The target is a germination protease from Aureimonas, possibly just one domain of it. The site in question combines strands, loops and a stretch of helix, and the binder was a 116-residue nanobody. Every structure, gain, loss and tie described here was computed rather than measured.

Target sequence: MSRYRIETGTVEGQDWVPGPFHDAINALNDHDAVQAVRETLSQSGFADGWGDHARVLDPERREIARVPLDRSFWEH

Starting nanobody: QLQLVESGGGLVQAGGSMRLSCAASGSVDSIFQGWHRQAPGKQRELVAAIVDDQPYYDDSVKGRFTISRDNTKNTVYLQMNSLKVEDTAVYYCARKLRSNPRTFYWGQGTQVTVSS

A model of the two together, with the target as the first chain:
């Protein structure tokens, strides 16, 4: 199990503009950490003002994924 | 077009206080109202924000900074107390509108310099 970080933010061009939400989760690997994003945001009470993307950082604080928080994301 | 104008920045000694203001050009329904900062050579970071009427603070400023707003003046404030040299940065106010939730509107930026 490794400790991952989930953040919300807004993408402007290639720039990441940090939003207010972050949380730490434990996952077995990068794939499981990325799969946990929807549940983590849903359980935290996601609000549109948090951002239009989420990103996942590994234990070394490297970004391993960036996912848009659009209708498709929330439906599956 | 929404315009945001910051004021209140400048030079202050460590341990001092400063208040930033951000006036908006009109009364608009906002889903995000806040402050980011960027020091030279660093990435822009969120300092404080009001999102759906709930305040959020970066861990580095909790207990020292207070965000507030006066909706009758369309103005958001950042009270900064117990300032540290590492708070030195350009501070930008930011707003997102419910009518355009994918776009940040930014102020021009105001320099805050904390000297030891």
């Amino acid at each position: 199990m490794s400790r991952y970080r989930i953040e919300t933010g807004t993408v402007e061009g290639q720039d990441w503009v940090p939003g207010p939400f972050h949380d730490a989760i434990n996952a077995l690997n990068d794939h499981d950490a990325v799969q946990a994003v929807r549940e983590t945001l849903s359980q935290s009470g996601f609000a549109d003002g948090w951002g239009d993307h989420a990103r996942v950082l590994d234990p070394e604080r490297r970004e391993i994924a960036r996912v848009p928080l659009d209708r498709s994301f929330w439906e599956h | 077009q929404l315009q945001l104008v910051e004021s209140g920045g400048g030079l202050v000694q460590a341990g001092g206080s400063m208040r930033l203001s951000c006036a908006a050009s009109g009364s608009v329904d906002s889903i995000f109202q806040g402050w980011h900062r960027q020091a030279p050579g660093k990435q822009r970071e969120l300092v404080a924000a009001i999102v759906d009427d709930q305040p959020y603070y970066d861990d580095s400023v909790k207990g020292r900074f207070t965000i507030s707003r006066d909706n009758t003046k369309n103005t958001v404030y950042l009270q900064m107390n117990s300032l540290k040299v590492e708070d030195t940065a350009v501070y930008y106010c930011a707003r997102k509108l419910r009518s355009n939730p994918r776009t940040f509107y930014w102020g021009q930026g105001t320099q805050v310099t904390v000297s030891s």

Numbering runs sequentially along each chain and follows no antibody scheme. At the start, the nanobody's Ile31 and Phe32 (CDR1) and Val51 (CDR2) gathered around Gly49 in the target's helix. Framework Leu46 and CDR2 Tyr56 met the target's loop at Pro20. Lys96 and Phe104 (CDR3), with framework His36 and Trp106, covered the target's strand residues Thr10, Glu12, Val17 and Pro18. Each round changed the current lead, meaning the best design so far.

## Round 1: F32S+Y56F

Binder Phe32 had rested against target Gly49, and binder Tyr56 against target Pro20. With F32S+Y56F, the nanobody was predicted to rank below the current lead. It could not be placed reliably on the target, so its new contacts were unknown. Losing either the ring at 32 or the hydroxyl at 56 may have been responsible.

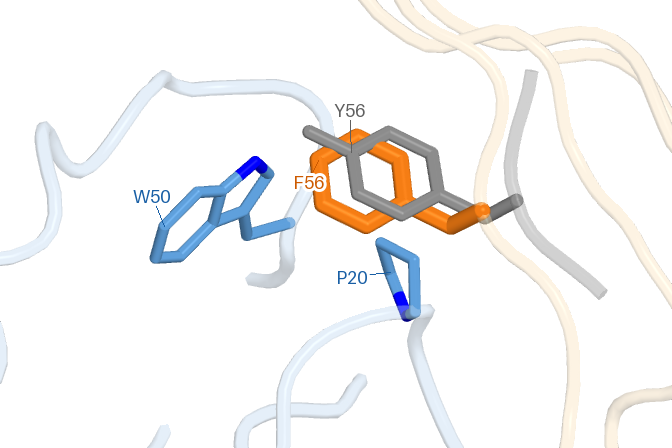
Y56F beside target Pro20 and Trp50, with the old side chain gray, the new one orange and target residues blue. In every panel, a dashed line is a polar contact in that particular model; the text goes by what most predictions agree on, which may be fewer bonds.

## Round 2: Q33M+T103E

Neither Gln33 in CDR1 nor Thr103 in CDR3 had touched the target consistently. It seemed that Q33M+T103E left predicted affinity about where it was, and the pair was not kept. Neither new side chain found a lasting partner, which may explain the tie. Elsewhere, the backbone of binder Phe104 gained a hydrogen bond to target Glu12, while binder Phe32 lost contact with target Gly49.

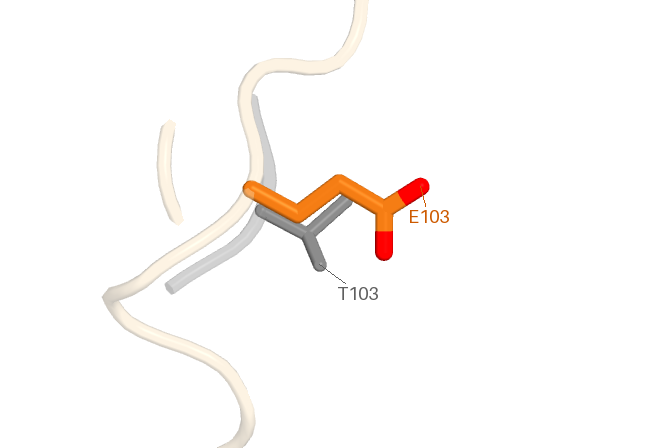
T103E, with no target residue near enough to draw.

## Round 3: F32V+R102L

Binder Phe32 had lain on target Gly49, while Arg102 in CDR3 only grazed target Asp52. Should F32V+R102L be made, the prediction ran, recognition would deteriorate sharply. No dependable binding geometry emerged. Valine may have been too short to replace the ring, and leucine gave up any attraction to the aspartate.

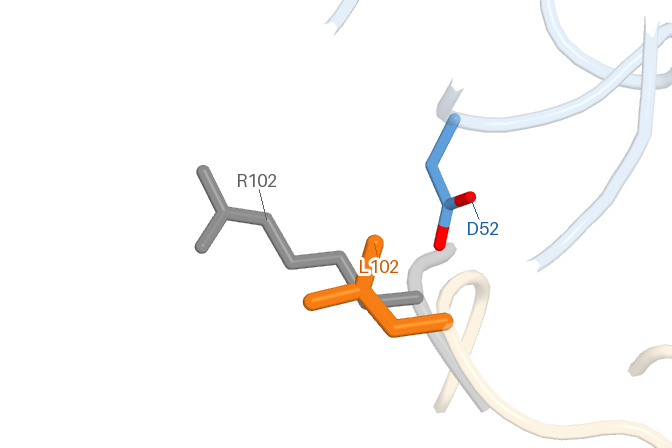
R102L beside target Asp52.

## Round 4: Y56I+F104R

Binder Tyr56 had contacted target Pro20, and binder Phe104 had covered target Thr10 and Val17. In the Y56I+F104R variant, computed recognition was far poorer. The complex was too uncertain to yield contacts. Two aromatic rings went at once, and a charged arginine plausibly suited the nonpolar Val17 poorly.

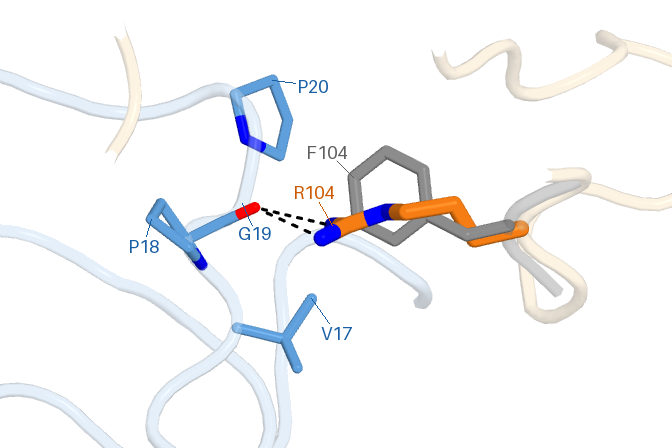
F104R with target Val17, Pro18, Gly19 and Pro20, the old binder overlaid on the new pose.

## Round 5: T103E+F104P

Of these CDR3 neighbors, Thr103 had no regular partner, whereas Phe104 sat on target Thr10 and Val17. Applied to the current lead, T103E+F104P yielded a much looser predicted binder, with no trustworthy placement. Proline was the likelier cause, since T103E had been tolerated in round 2. It restricts the backbone and lacks an amide hydrogen to donate.

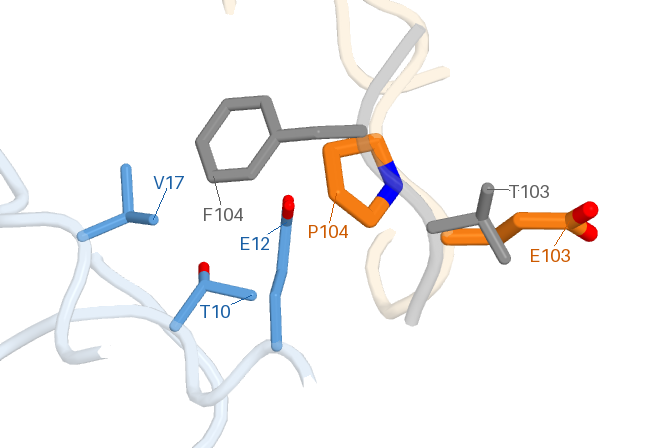
T103E+F104P with target Thr10, Glu12 and Val17.

## Round 6: V51H+F104Q

Binder Val51 had touched target Gly49, and binder Phe104 the target's Thr10 and Val17. The computed binding call for V51H+F104Q was a large loss. The new interface could not be defined. Both changes put polar groups where nonpolar ones had packed, and histidine may also have crowded the helix.

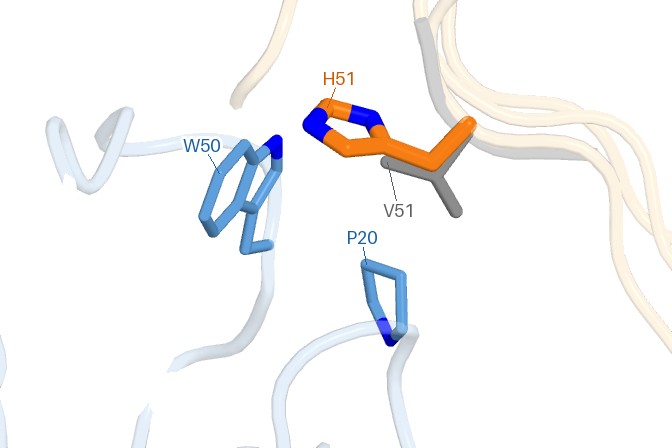
V51H with target Pro20 and Trp50, the old binder overlaid on the new pose.

## Round 7: D53G+S99R

Asp53 in CDR2 and Ser99 in CDR3 had made no persistent contact with the target. With D53G+S99R, the nanobody was expected to rank alongside the current lead, which stayed in place. Gly53 and Arg99 did not engage the target either, probably explaining the tie. Binder Phe32 again slipped off target Gly49 without evident cost.

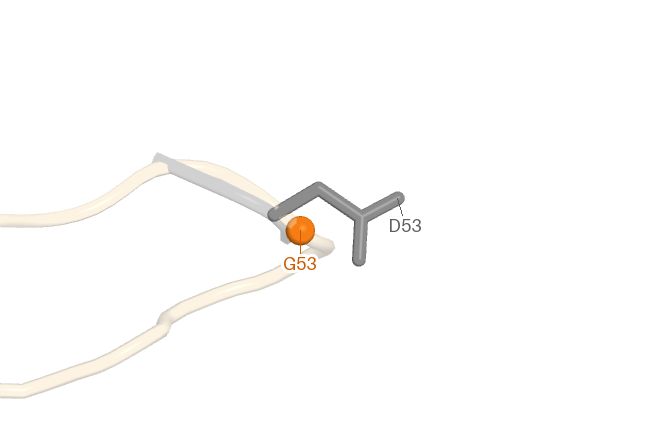
D53G, with no target residue within drawing distance.

## Round 8: Q54K

Gln54, also in CDR2, had no stable partner on the target. It appeared that Q54K left predicted affinity higher, and this variant became the current lead. Lys54 formed no lasting contact either, so the contacts did not explain the gain. Longer-range attraction to the acidic target was possible, although making the binder more positive had not helped in round 7.

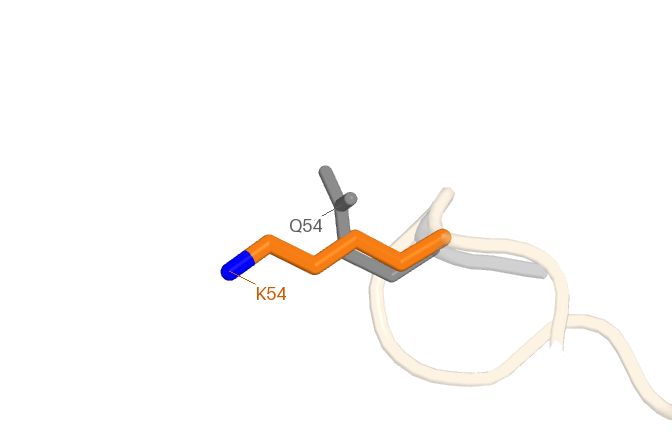
Q54K, with no target residue close enough to show.

## Round 9: I31F+K96R

Binder Ile31 had leaned on target Asp48 and Gly49, while binder Lys96 touched and hydrogen-bonded to target Thr10. Were I31F+K96R made, recognition was expected to deteriorate severely. No reliable arrangement was found. Both replacements were larger, so crowding was plausible, but their effects could not be separated.

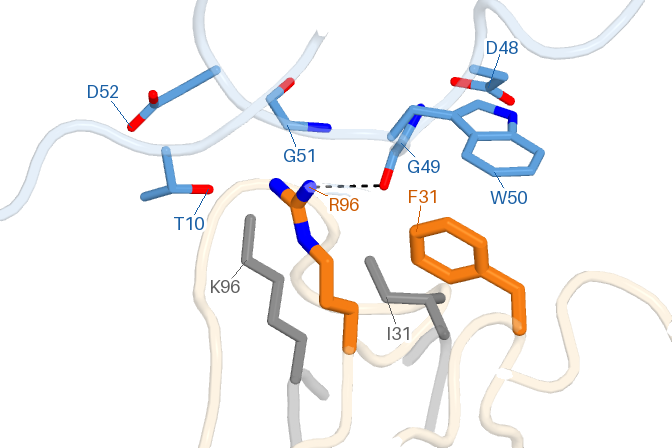
I31F+K96R with target Thr10 and the stretch from Asp48 to Asp52.

## Round 10: Y56L+F104N

In the current lead, Tyr56 met target Pro20, and Phe104 touched target Glu12 as well as Thr10 and Val17. In the Y56L+F104N variant, modelled recognition was much poorer. The binder's position was unresolved. Aromatic rings often stack well on proline, so losing Tyr56 may have mattered, alone or together with the change at 104.

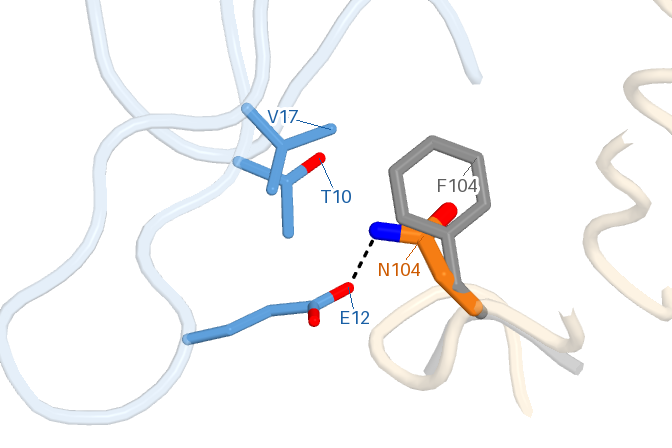
F104N with target Thr10, Glu12 and Val17.

## Round 11: I31T

Binder Ile31 had packed against Asp48 and Gly49 in the target's helix. Applied alone, I31T yielded a looser predicted binder. Thr31 merely brushed Gly49, and binder Lys96 lost its packing against target Thr10. Glycine leaves the helix backbone exposed, and the smaller, more polar threonine probably covered it less well than isoleucine.

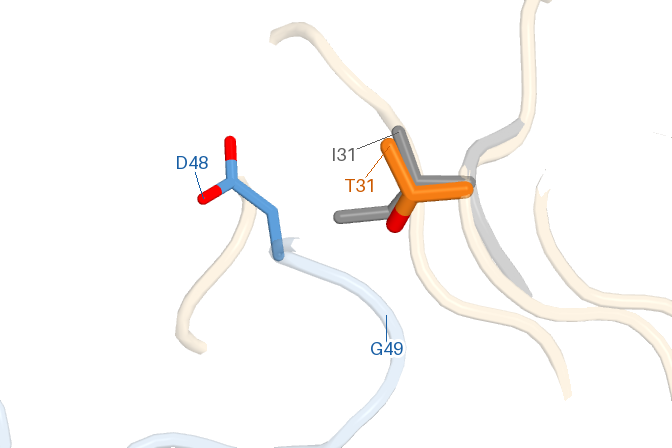
I31T beside target Asp48 and Gly49.

## Round 12: K96A+F104W

Binder Lys96 had hydrogen-bonded to target Thr10, and binder Phe104 had spanned target Thr10, Glu12 and Val17. The predicted binding call for K96A+F104W was a heavy loss. New contacts could not be assigned. Alanine's side chain cannot form that hydrogen bond, and tryptophan may have been too bulky against the strands.

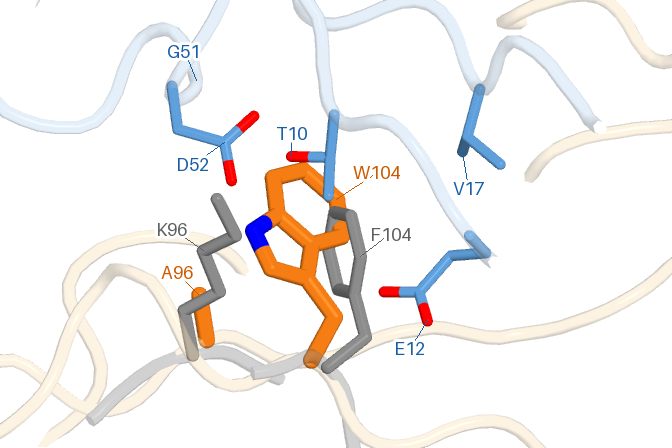
K96A+F104W with target Thr10, Glu12, Val17, Gly51 and Asp52.

## Round 13: V51Y+K96Q

Binder Val51 had sat against target Gly49, and binder Lys96 against target Thr10. With V51Y+K96Q, the nanobody was predicted to rank far below the current lead, and its orientation was uncertain. As in round 6, a ring at 51 may not have fitted. Removing the positive charge at 96 could also have contributed.

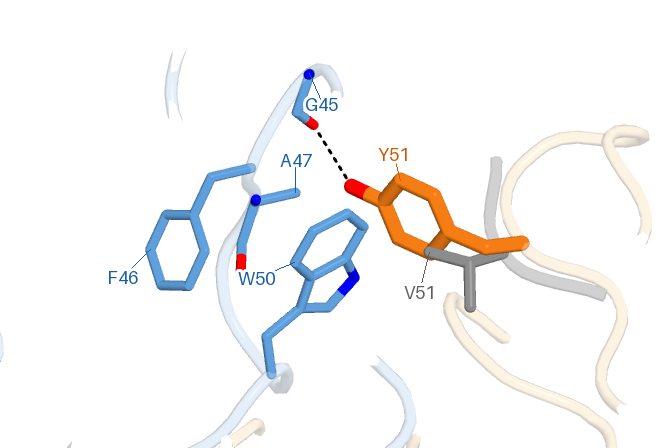
V51Y with target Gly45, Phe46, Ala47 and Trp50, the old binder overlaid on the new pose.

## Round 14: F32R+R102G

Binder Phe32 had contacted target Gly49, while binder Arg102 skimmed target Thr10 and Asp52. It seemed that F32R+R102G left computed affinity far lower. No convincing complex formed. The ring at 32 may have helped shape CDR1, since its Gly49 contact had appeared dispensable, but glycine at 102 could equally have loosened CDR3.

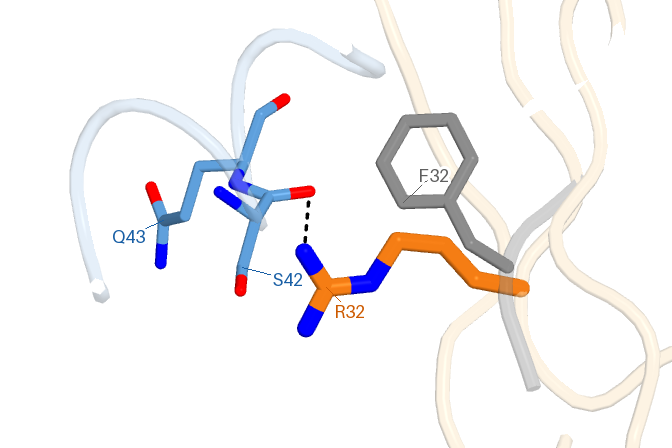
F32R with target Ser42 and Gln43, the old binder overlaid on the new pose.

## Round 15: I31E+F104R

Binder Ile31 had covered target Asp48 and Gly49, and binder Phe104 the target's Thr10, Glu12 and Val17. Should I31E+F104R be made, recognition was predicted to worsen greatly. The model offered no dependable contacts. Glutamate may have been repelled by Asp48, and arginine may have been too long for position 104 despite the nearby Glu12.

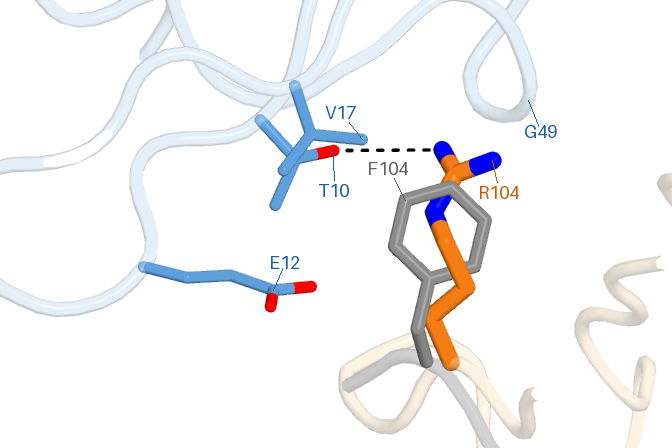
F104R with target Thr10, Glu12, Val17 and Gly49.

## Round 16: T103E+F104H

Binder Thr103 had lacked a consistent contact, while binder Phe104 lay across target Thr10, Glu12 and Val17. In the T103E+F104H variant, predicted recognition was better, and both changes joined Q54K in the current lead.

His104 preserved that packing and hydrogen-bonded to Glu12 through both its side chain and its backbone. Binder Glu103 also settled against Glu12, and binder Tyr56 gained a hydrogen bond to target Trp50. Histidine plausibly suited this partly polar patch by combining a flat ring with hydrogen-bonding nitrogens, although it was not tested alone.

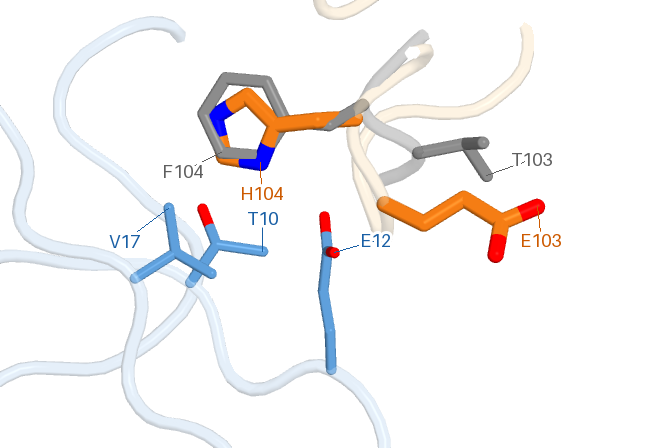
T103E+F104H with target Thr10, Glu12 and Val17.

## Round 17: K96R+H104N

Binder Lys96 had hydrogen-bonded to target Thr10, while binder His104 covered the strands and bonded to target Glu12. Applied to the current lead, K96R+H104N yielded a tighter predicted binder, and both changes were kept.

Arg96 still lay against Thr10 but now hydrogen-bonded to the backbone of target Gly49, bridging strand and helix. Asn104 gave up the ring's packing and hydrogen-bonded to Thr10 and Glu12. Binder Arg102 closed onto target Asp52, and binder Trp106 gained packing against Glu12 as Glu103 lost it. The changes may have been complementary, with asparagine taking over the Thr10 bond while arginine reached the helix.

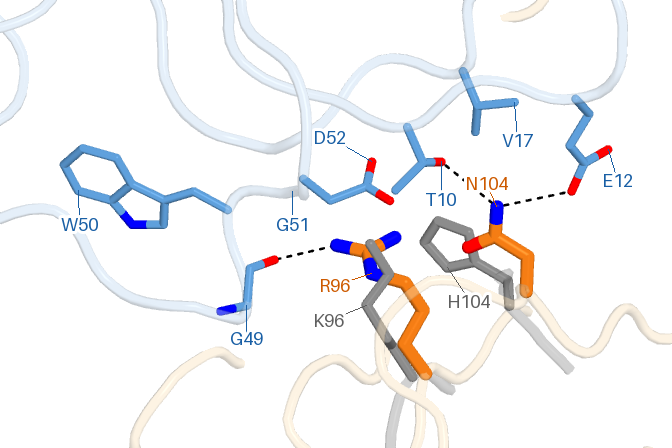
K96R+H104N with target Thr10, Glu12, Val17 and the stretch from Gly49 to Asp52.

## The resulting design

The best design overall carried Q54K+K96R+T103E+F104N. It was predicted to bind far better than the start, with a confidently modelled interface.

Final nanobody: QLQLVESGGGLVQAGGSMRLSCAASGSVDSIFQGWHRQAPGKQRELVAAIVDDKPYYDDSVKGRFTISRDNTKNTVYLQMNSLKVEDTAVYYCARRLRSNPRENYWGQGTQVTVSS

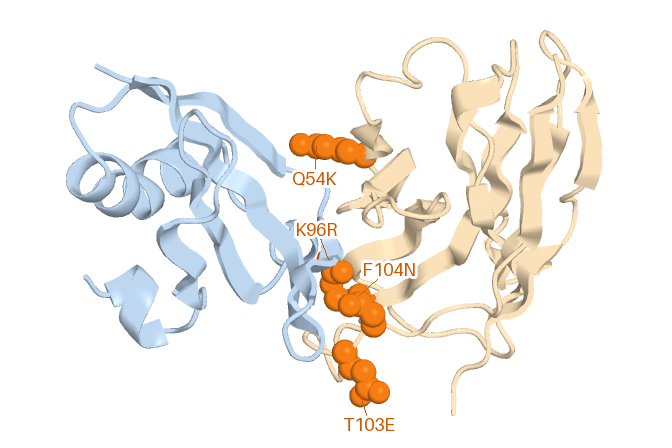
The whole final complex, with the target pale blue, the binder pale orange and side chains that differ from the start as orange spheres.

At the target's helix, the predictions favored nonpolar cover from binder Ile31, Phe32 and Val51. The evidence was cleanest for Ile31, where threonine alone lowered predicted binding. Around target Pro20, they favored keeping the rings of binder Phe32 and Tyr56, including the tyrosine hydroxyl that could bond to target Trp50. Framework His36, Leu46 and Trp106 also carried the interface but were never varied.

At the target's strands, the predictions favored a compact hydrogen-bonding side chain at binder position 104 to engage Thr10 and Glu12, together with arginine at 96 to reach the helix backbone. Context mattered: Arg96 and Asn104 had each appeared in a much poorer variant, paired with I31F and Y56L respectively, so a losing pair need not condemn both members. The favored binder also kept Arg102 against target Asp52 and had lysine at 54, whose benefit remained unexplained.

The predictions argued against shrinking or charging binder position 31, removing the rings at 32 or 56, enlarging 51, neutralizing 96, and placing proline, arginine, glutamine or tryptophan at 104. Apart from I31T, these cautions all came from paired changes, so they apply most firmly to the combinations tried.